Designing a minibinder for Immunity protein 51

Target, Immunity protein 51: MTPLKLVETVPGSFSLLLDAGTTQVDEAVRQLGHEPHGYFWTGIARFLVSTEAASLEGRFSYDPEAGMFCAYGKDRAALEELGALLSAVTRDEDRVRTLVADAQAAGIDLDD

Starting binder: RHYSRRLRRLVGFLLRFARADPRALRRLFRRVAAGLPSRGDAVTRRSLRRHGMAEADGDFEEFLRASSEERVELARDAWLEAERRQ

Predicted structure:
């Protein structure tokens, strides 16, 4: 799921992490008027869950910082699925443009 | 587990940090566990200063010089201890 990483922090608890500024689509995000920080990716993740992966709703929590996206919980399978979805977005500029436009139209704050 | 005098001091530092700012400790641990670059660790240093722990900068630098394995182990111990006290 590059560039995302899934780590077991303590036994039975997992964190899905994305270091900000490390994706192929970062420049496209900036050209769209956003900074690709941890809060941006959190907004994208929430939007993806609500529109394309409703089965993930409620199965993990978020704890981002400007430098790092983080989703965490005990449900490894849910975090792996989120990681696969986000990883695909980080490799596809057209996907990112569509998601940003749709999230903004839906009122999602990507600039927190 | 038996720790050297140096490592016991680092555990003590991490426990104090975890009590002062558990969210900052969790963020530090996640970066360490994932092998992510430190980016100068300014967030951690700012948190130390905010909580009156600026004198702990030397302990934090010593933590950063520890091996990757030691850093993960020390931070995990501090995280687990901080959770027990909540």
């Amino acid at each position: 799921m590059t560039p995302l990483k899934l780590v077991e922090t303590v036994p039975g608890s997992f964190s899905l992490l994305l270091d900000a500024g490390t994706t192929q689509v970062d420049e496209a995000v900036r050209q769209l008027g956003h900074e690709p920080h941890g809060y941006f990716w959190t907004g994208i993740a929430r939007f993806l869950v609500s529109t394309e992966a409703a089965s993930l709703e409620g199965r993990f929590s978020y704890d981002p910082e400007a430098g790092m996206f983080c989703a965490y919980g005990k449900d490894r399978a849910a975090l792996e699925e989120l990681g696969a979805l986000l990883s695909a977005v980080t490799r596809d500029e057209d996907r990112v443009r569509t998601l940003v436009a749709d999230a903004q139209a839906a009122g999602i704050d990507l600039d927190d | 587990r038996h720790y050297s005098r140096r490592l016991r001091r680092l555990v003590g530092f991490l426990l104090r940090f975890a009590r002062a700012d558990p969210r900052a400790l969790r963020r530090l641990f996640r970066r360490v566990a994932a092998g992510l670059p430190s980016r100068g660790d300014a967030v951690t240093r700012r948190s130390l200063r905010r909580h009156g722990m600026a004198e702990a900068d030397g302990d934090f630098e010593e933590f950063l010089r520890a091996s990757s394995e030691e850093r993960v182990e020390l931070a995990r111990d501090a995280w687990l201890e901080a959770e027990r006290r909540q």

All structures and outcomes here are computed rather than measured, and real binding may differ.

1. Problem: In the binder's helix 2, Arg27 touches target Pro64 and Glu65, Arg30 and Arg31 form salt bridges with target Asp63 and Asp19 respectively, and Ala33 grazes target Val7. What would you anticipate from the binder mutations R27H, R30H, R31F and A33Q? Solution: A large decline in predicted binding, with no reliable placement on the target. Removing positive charges that face acidic residues is the likely cost. The starting binder remains the working design.

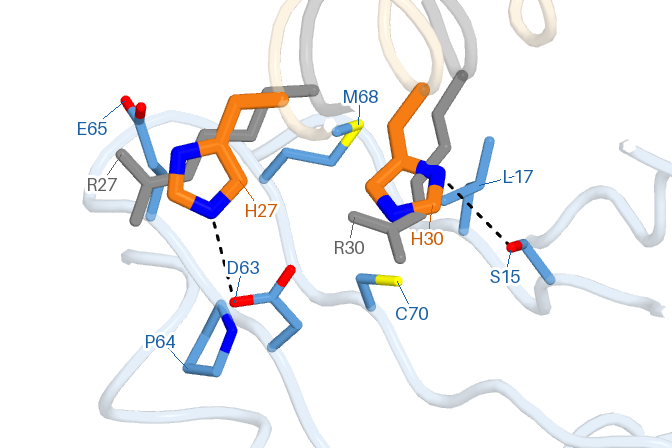
R30H and R27H near target Asp63, Pro64 and Glu65, with old side chains gray, new ones orange and target residues blue. In every panel, a dashed line is a polar contact in that particular model; the discussion ignores those that don't recur across predictions.

2. Problem: Binder Arg27 and Arg30 reach target Pro64 and Asp63; in the following loop, Pro37 brushes target Asp19 and Arg39 pairs with it. Do R27H, R30Y, P37N and R39Y give the target a stronger partner? Solution: No, a much weaker one is predicted, and its position is uncertain. Tyrosine can hydrogen-bond, but probably cannot replace arginine's charge beside an aspartate.

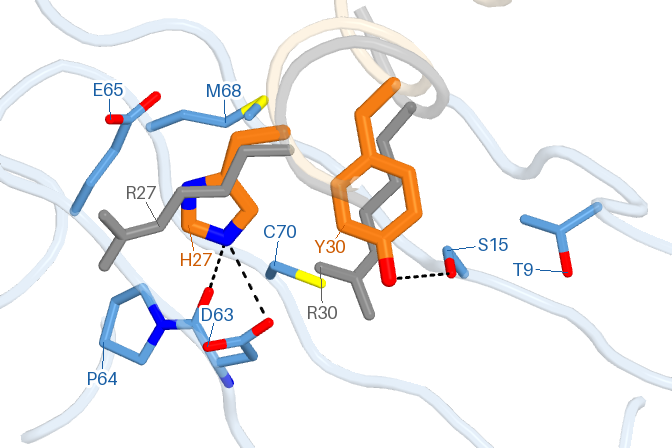
R30Y and R27H near target Ser15, Asp63 and Pro64.

3. Problem: Binder Ala33 scarcely reaches target Val7, while Arg76, in helix 5, hydrogen-bonds to the backbone of target Thr9. How would you characterise A33M with R76L? Solution: Unfavourable: predicted binding suffers, and no dependable complex emerges. Leucine's side chain cannot donate that hydrogen bond, which may matter, though methionine could also contribute.

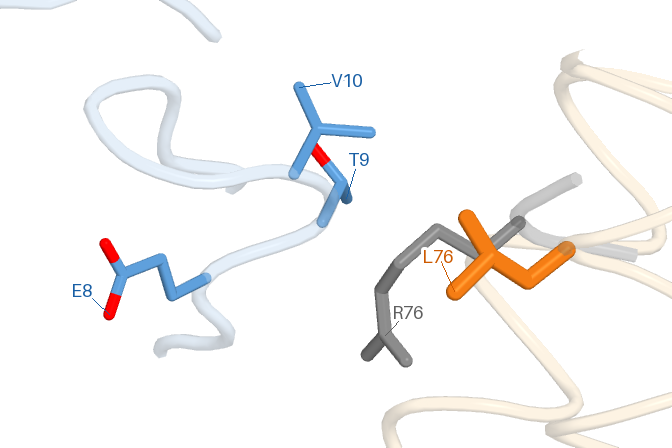
R76L near target Glu8, Thr9 and Val10.

4. Problem: Binder Leu7, in helix 1, has no lasting target contact, and Ala33 only grazes target Val7. Should L7D with A33I be avoided? Solution: No, the pair greatly boosts predicted binding, and this variant becomes the working design. Binder Ile33 rests against target Val7 and Thr9, while Asp7 makes no steady contact. Binder Arg76 adds a hydrogen bond to the backbone of target Glu8, and binder Phe29 leaves target Thr9. The branched, nonpolar isoleucine plausibly covers this strand better than alanine, although the two mutations are not tested separately.

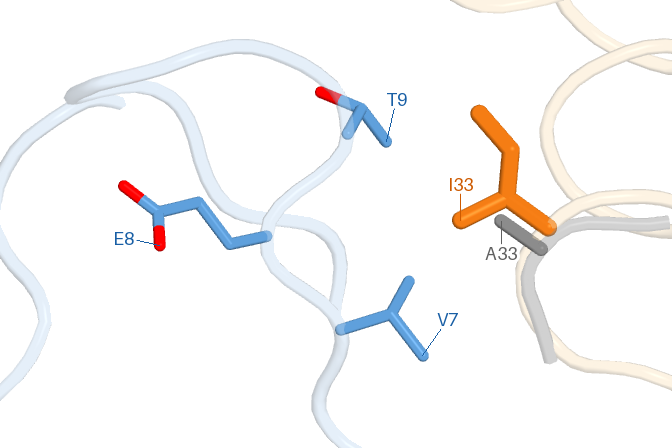
A33I near target Val7, Glu8 and Thr9.

5. Problem: Neither binder Leu25, in helix 2, nor Ala78, in helix 5, consistently touches the target. What would you expect from L25F and A78V? Solution: A large decline in computed binding. Neither replacement engages the target, so contacts do not explain the result. The extra bulk might disturb the binder's own packing.

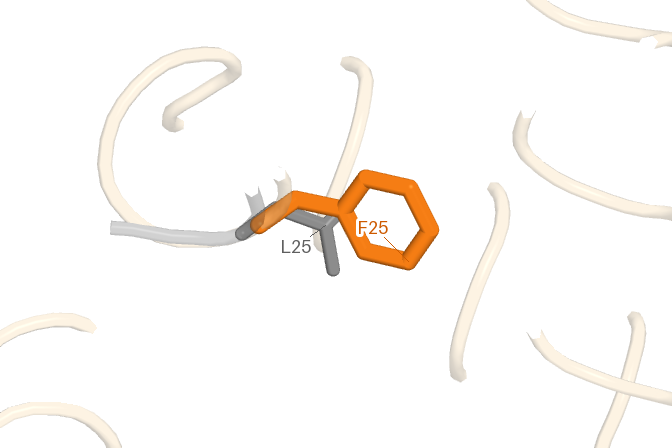
L25F, with no target residue close enough to draw.

6. Problem: Binder Ile33 lies against target Val7 and Thr9, while Val43, in helix 3, has no stable target contact. Do I33A and V43A make a stronger partner? Solution: No, a weaker one is predicted. Binder Ala33 and Ala43 merely brush target Val7 and Glu65 respectively. Binder Phe29 returns to target Thr9, but binder Arg76 loses its bond to target Glu8. This reversal supports a role for isoleucine, though V43A may share the blame.

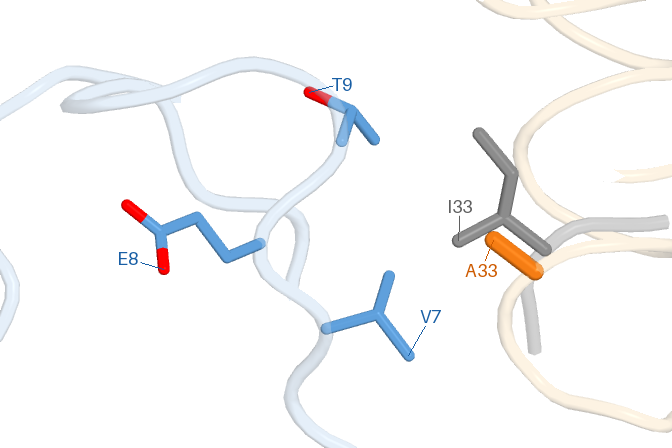
I33A near target Val7, Glu8 and Thr9.

7. Problem: In the working design, Arg23, Arg27 and Arg30 form salt bridges with target Asp63, and Arg76 bonds to the target backbone at Glu8 and Thr9. What is the effect of R23E, R27K, R30E and R76M? Solution: Very unfavourable for modelled binding, with no trustworthy arrangement of the chains. The new glutamates would likely repel target Asp63.

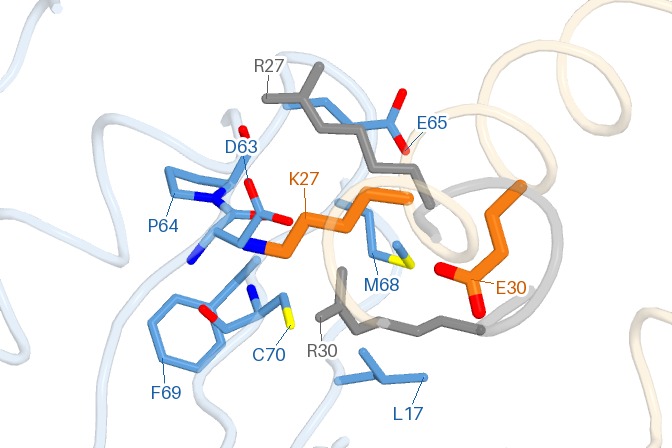
R30E and R27K, laid onto the earlier design's pose, near target Asp63, Pro64 and Glu65.

8. Problem: Binder Ile33 covers target Val7 and Thr9, and Trp79, in helix 5, covers target Thr9 and Val10. Should I33H with W79L be avoided? Solution: Yes, predicted binding drops sharply. Binder His33 still meets target Val7 and hydrogen-bonds to the backbone of target Glu8, but Leu79 hardly reaches target Val10. Binder Arg31 also loses its links to target Asp19 and Gly67. The new hydrogen bond apparently cannot repay the lost packing and charge pairing.

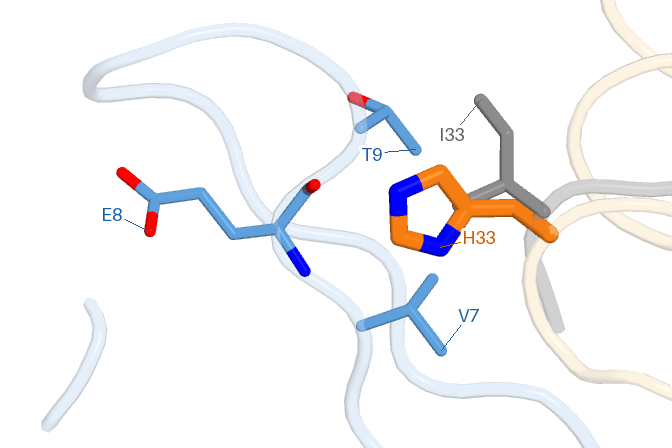
I33H near target Val7, Glu8 and Thr9.

9. Problem: Binder Arg26, in helix 2, lacks a steady target contact, while the loop's Leu36 nestles against target Lys5, Leu17 and Asp19. What would you anticipate from R26K and L36V? Solution: A decline in predicted binding. Binder Lys26 stays unengaged, and Val36 keeps only target Asp19. Binder Arg31 loses its bonds to target Asp19 and Gly67, and binder Phe29 replaces Ile33 against target Thr9. Valine may be too short to span the patch that leucine covers.

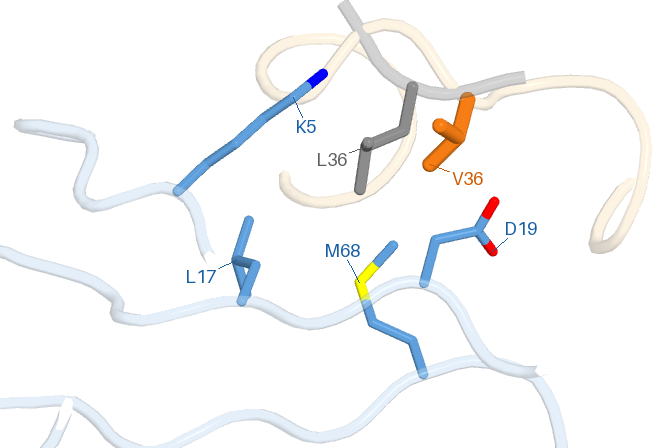
L36V near target Lys5, Leu17 and Asp19.

10. Problem: Binder Arg31 pairs with target Asp19 and Glu65, and Ile33 sits on target Val7 and Thr9. Do R31E and I33N offer the target a stronger partner? Solution: No, a far weaker one is expected, with no settled placement. Glutamate probably meets repulsion from the acidic pair, while polar asparagine is a poor match for valine.

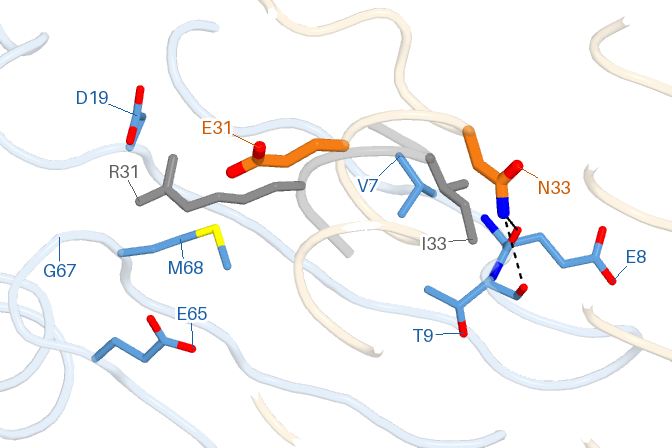
R31E and I33N near target Val7, Thr9, Asp19 and Glu65.

11. Problem: Binder Arg31 and Leu36 both meet target Asp19, whereas Ala24 and Leu28, in helix 2, have no regular target contact. How would you characterise A24I, L28G, R31L and L36V? Solution: Strongly unfavourable for predicted binding, and the interface is unresolved. Leucine cannot form arginine's salt bridges, and glycine may loosen the helix that carries much of the interface.

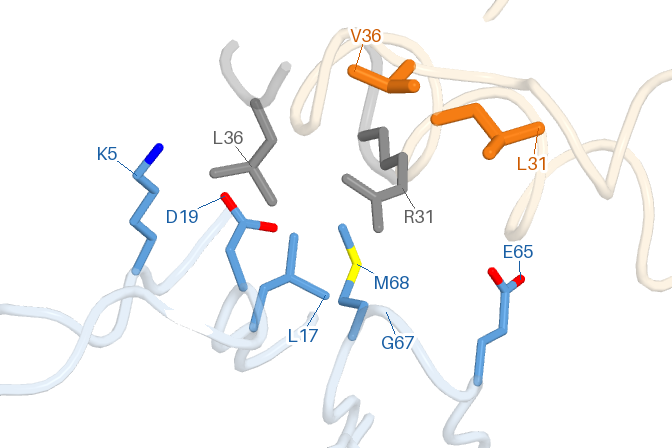
R31L and L36V near target Lys5, Asp19 and Glu65.

12. Problem: Binder Arg30 lies across target Leu17 and Cys70 and bonds to target Ser15 and Asp63; its neighbour Arg31 pairs with target Asp19 and Glu65. Should R30F with R31K be avoided? Solution: Yes, modelled binding falls steeply, leaving no credible pose. Lysine preserves a charge, but phenylalanine offers only packing at a site that seems to need polar bonds too.

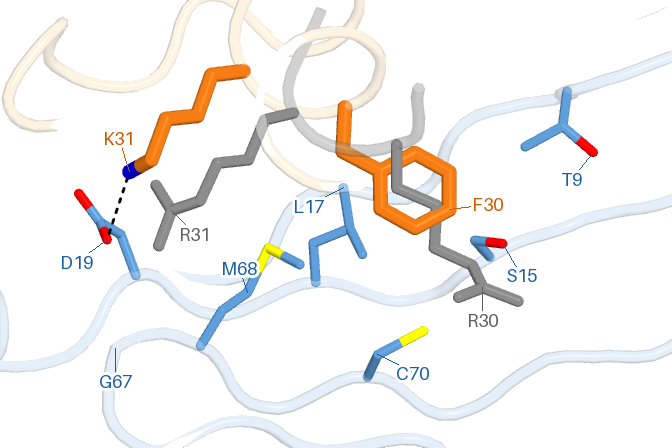
R30F and R31K near target Ser15, Leu17, Asp19 and Cys70.

13. Problem: Binder Arg30 links target Ser15 and Asp63, and Trp79 leans on target Thr9 and Val10. What would you expect from R30K and W79Y? Solution: A large predicted decline, with the binder's position in doubt. Keeping charge and aromaticity appears insufficient: lysine lacks arginine's broad hydrogen-bonding tip, and tyrosine has less ring surface than tryptophan. Either could be responsible.

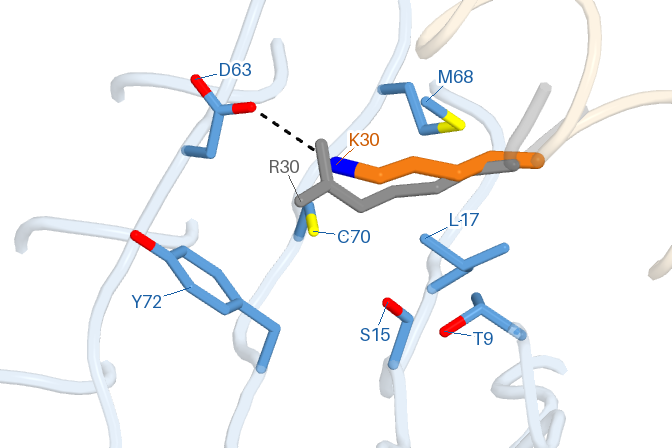
R30K near target Ser15, Leu17, Asp63 and Cys70.

14. Problem: Binder Arg31, Leu36 and, faintly, Pro37 touch target Asp19, while Ile33 meets target Val7 and Thr9. Do R31W, I33Y, L36T and P37L make a stronger partner? Solution: No, a much weaker one is computed, without a convincing fit. Lost charge, bulky rings and a shorter side chain at binder position 36 could all contribute.

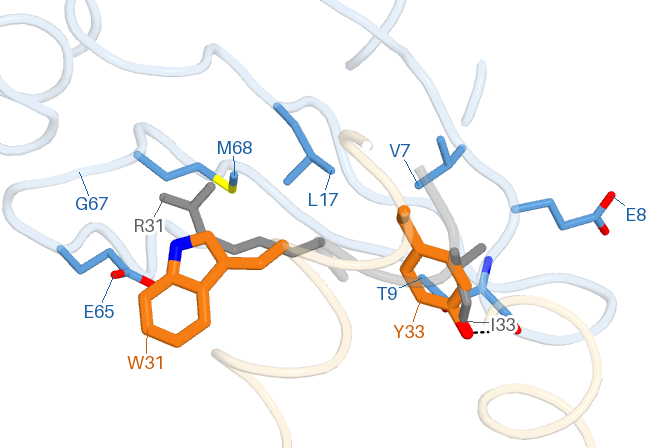
R31W and I33Y near target Val7, Thr9, Glu65 and Met68.

15. Problem: Binder Arg39 pairs with target Asp19 and hydrogen-bonds to the backbone of target Ala20. The binder's own Ala20, in helix 1, and Leu25 and Phe29, in helix 2, make no steady target contact. What is the effect of A20V, L25F, F29A and R39K? Solution: Favourable: predicted binding improves, and this variant becomes the working design. Binder Lys39 keeps both interactions, the other new residues stay unengaged, and Arg31 loses its bond to target Gly67, so contacts do not explain the gain. L25F also appears in variant 5; perhaps shrinking binder Phe29 makes room for it, or A78V causes that earlier loss.

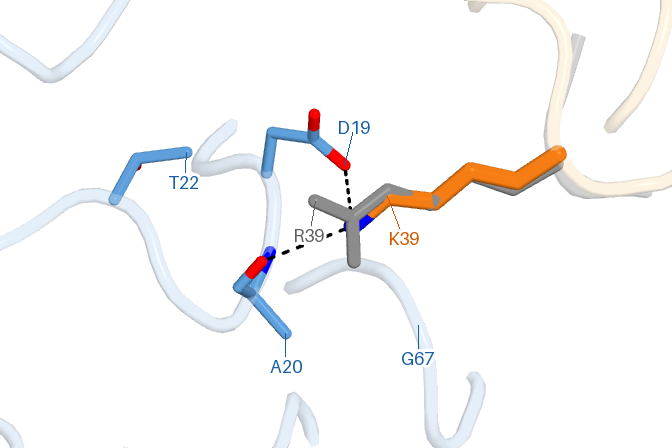
R39K near target Asp19 and Ala20.

16. Problem: Binder Arg30 bonds to target Ser15 and Asp63, and Leu36 rests on target Lys5, Leu17 and Asp19. Should R30P with L36F be avoided? Solution: Yes, expected binding drops heavily, and no reliable complex is found. Proline removes arginine's bonding groups and probably distorts helix 2; phenylalanine's share is unknown.

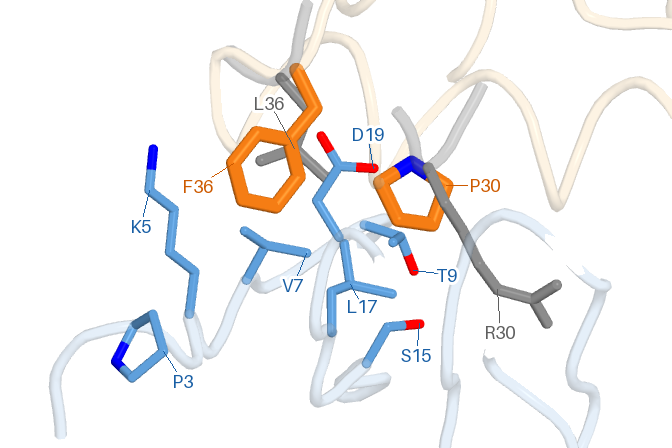
R30P and L36F near target Lys5, Ser15, Leu17 and Asp19.

17. Problem: Binder Arg23 pairs with target Asp63 and, like Arg27, bonds to the backbone of target Pro64; binder Trp79 and Leu80 press on target Val10. What would you anticipate from R23N, R27L, W79Q and L80V? Solution: A large decline in predicted binding, with no clear docking position. The variant likely weakens both the hold on the acidic loop and the nonpolar cover over the strand.

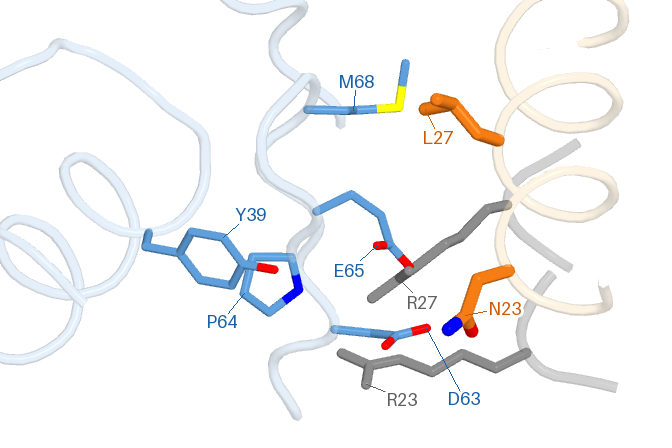
R27L and R23N near target Asp63, Pro64 and Glu65.

18. Problem: Binder Arg23 and Arg30 share target Asp63, while Ile33 and Trp79 both touch target Thr9. Do R23Y, R30M, I33F and W79F give the target a stronger partner? Solution: No, a far weaker one is predicted, and its contacts cannot be trusted. Methionine is long and flexible but, like tyrosine, uncharged, so lost salt bridges are a plausible cause.

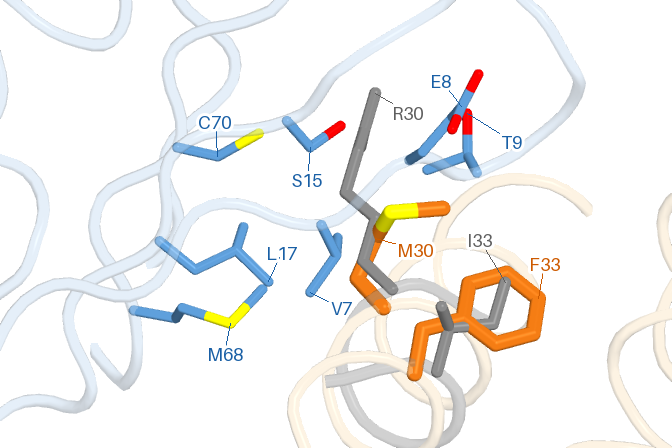
R30M and I33F near target Val7, Thr9, Ser15 and Leu17.

19. Problem: Binder Arg27 meets target Pro64 and Glu65, and Ile33 meets target Val7 and Thr9. Binder Pro37 grazes target Asp19, and Glu83, in helix 5, grazes target Val10. How would you characterise R27Y, I33H, P37R and E83I? Solution: Very unfavourable for computed binding, with no secure placement. Replacing binder Arg27 and Ile33 may matter most, since they make the firmer contacts.

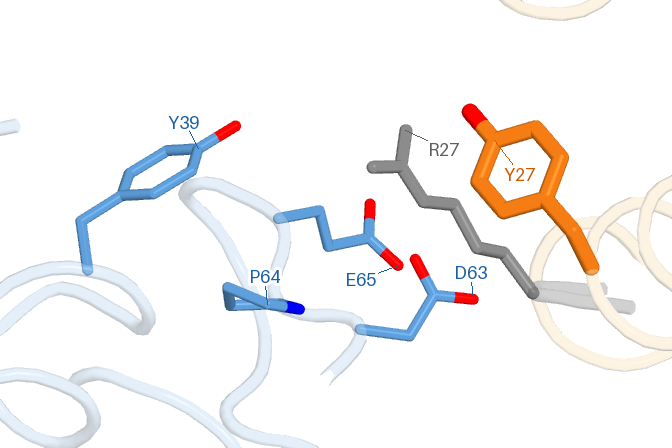
R27Y, laid onto the earlier design's pose, near target Asp63, Pro64 and Glu65.

The best design is variant 15, which carries L7D, A20V, L25F, F29A, A33I and R39K. It is predicted to bind far better than the starting binder, and its interface is modelled with confidence.

Final binder: RHYSRRDRRLVGFLLRFARVDPRAFRRLARRVIAGLPSKGDAVTRRSLRRHGMAEADGDFEEFLRASSEERVELARDAWLEAERRQ

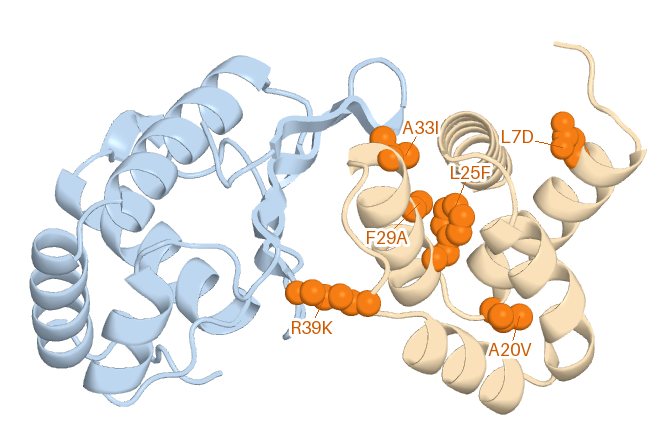
The final complex, with the target pale blue, the binder pale orange and side chains that differ from the start as orange spheres.

What does this target want from a binder? The predictions favour positive charge facing its acidic residues: binder Arg23, Arg27 and Arg30 along the target's Asp63 to Glu65 loop, and Arg31 with lysine or arginine at 39 beside target Asp19. Binder Arg30 also hydrogen-bonds to target Ser15 and lies against target Leu17 and Cys70. Every variant replacing it fares far worse, even with lysine, though always alongside other mutations.

Over the target's strands, the predictions favour well-fitted nonpolar side chains: binder Ile33 on target Val7 and Thr9, binder Leu36 on target Lys5 and Leu17, and binder Trp79 and Leu80 on target Val10. Hydrogen bonds complete the interface, joining the backbone of binder Ala34 to target Lys5, and binder Arg76 to the target backbone at Glu8 and Thr9. The predictions argue against neutralising or reversing the interface charges of helix 2, placing proline or glycine within that helix, and shrinking binder Ile33, Leu36 or Trp79.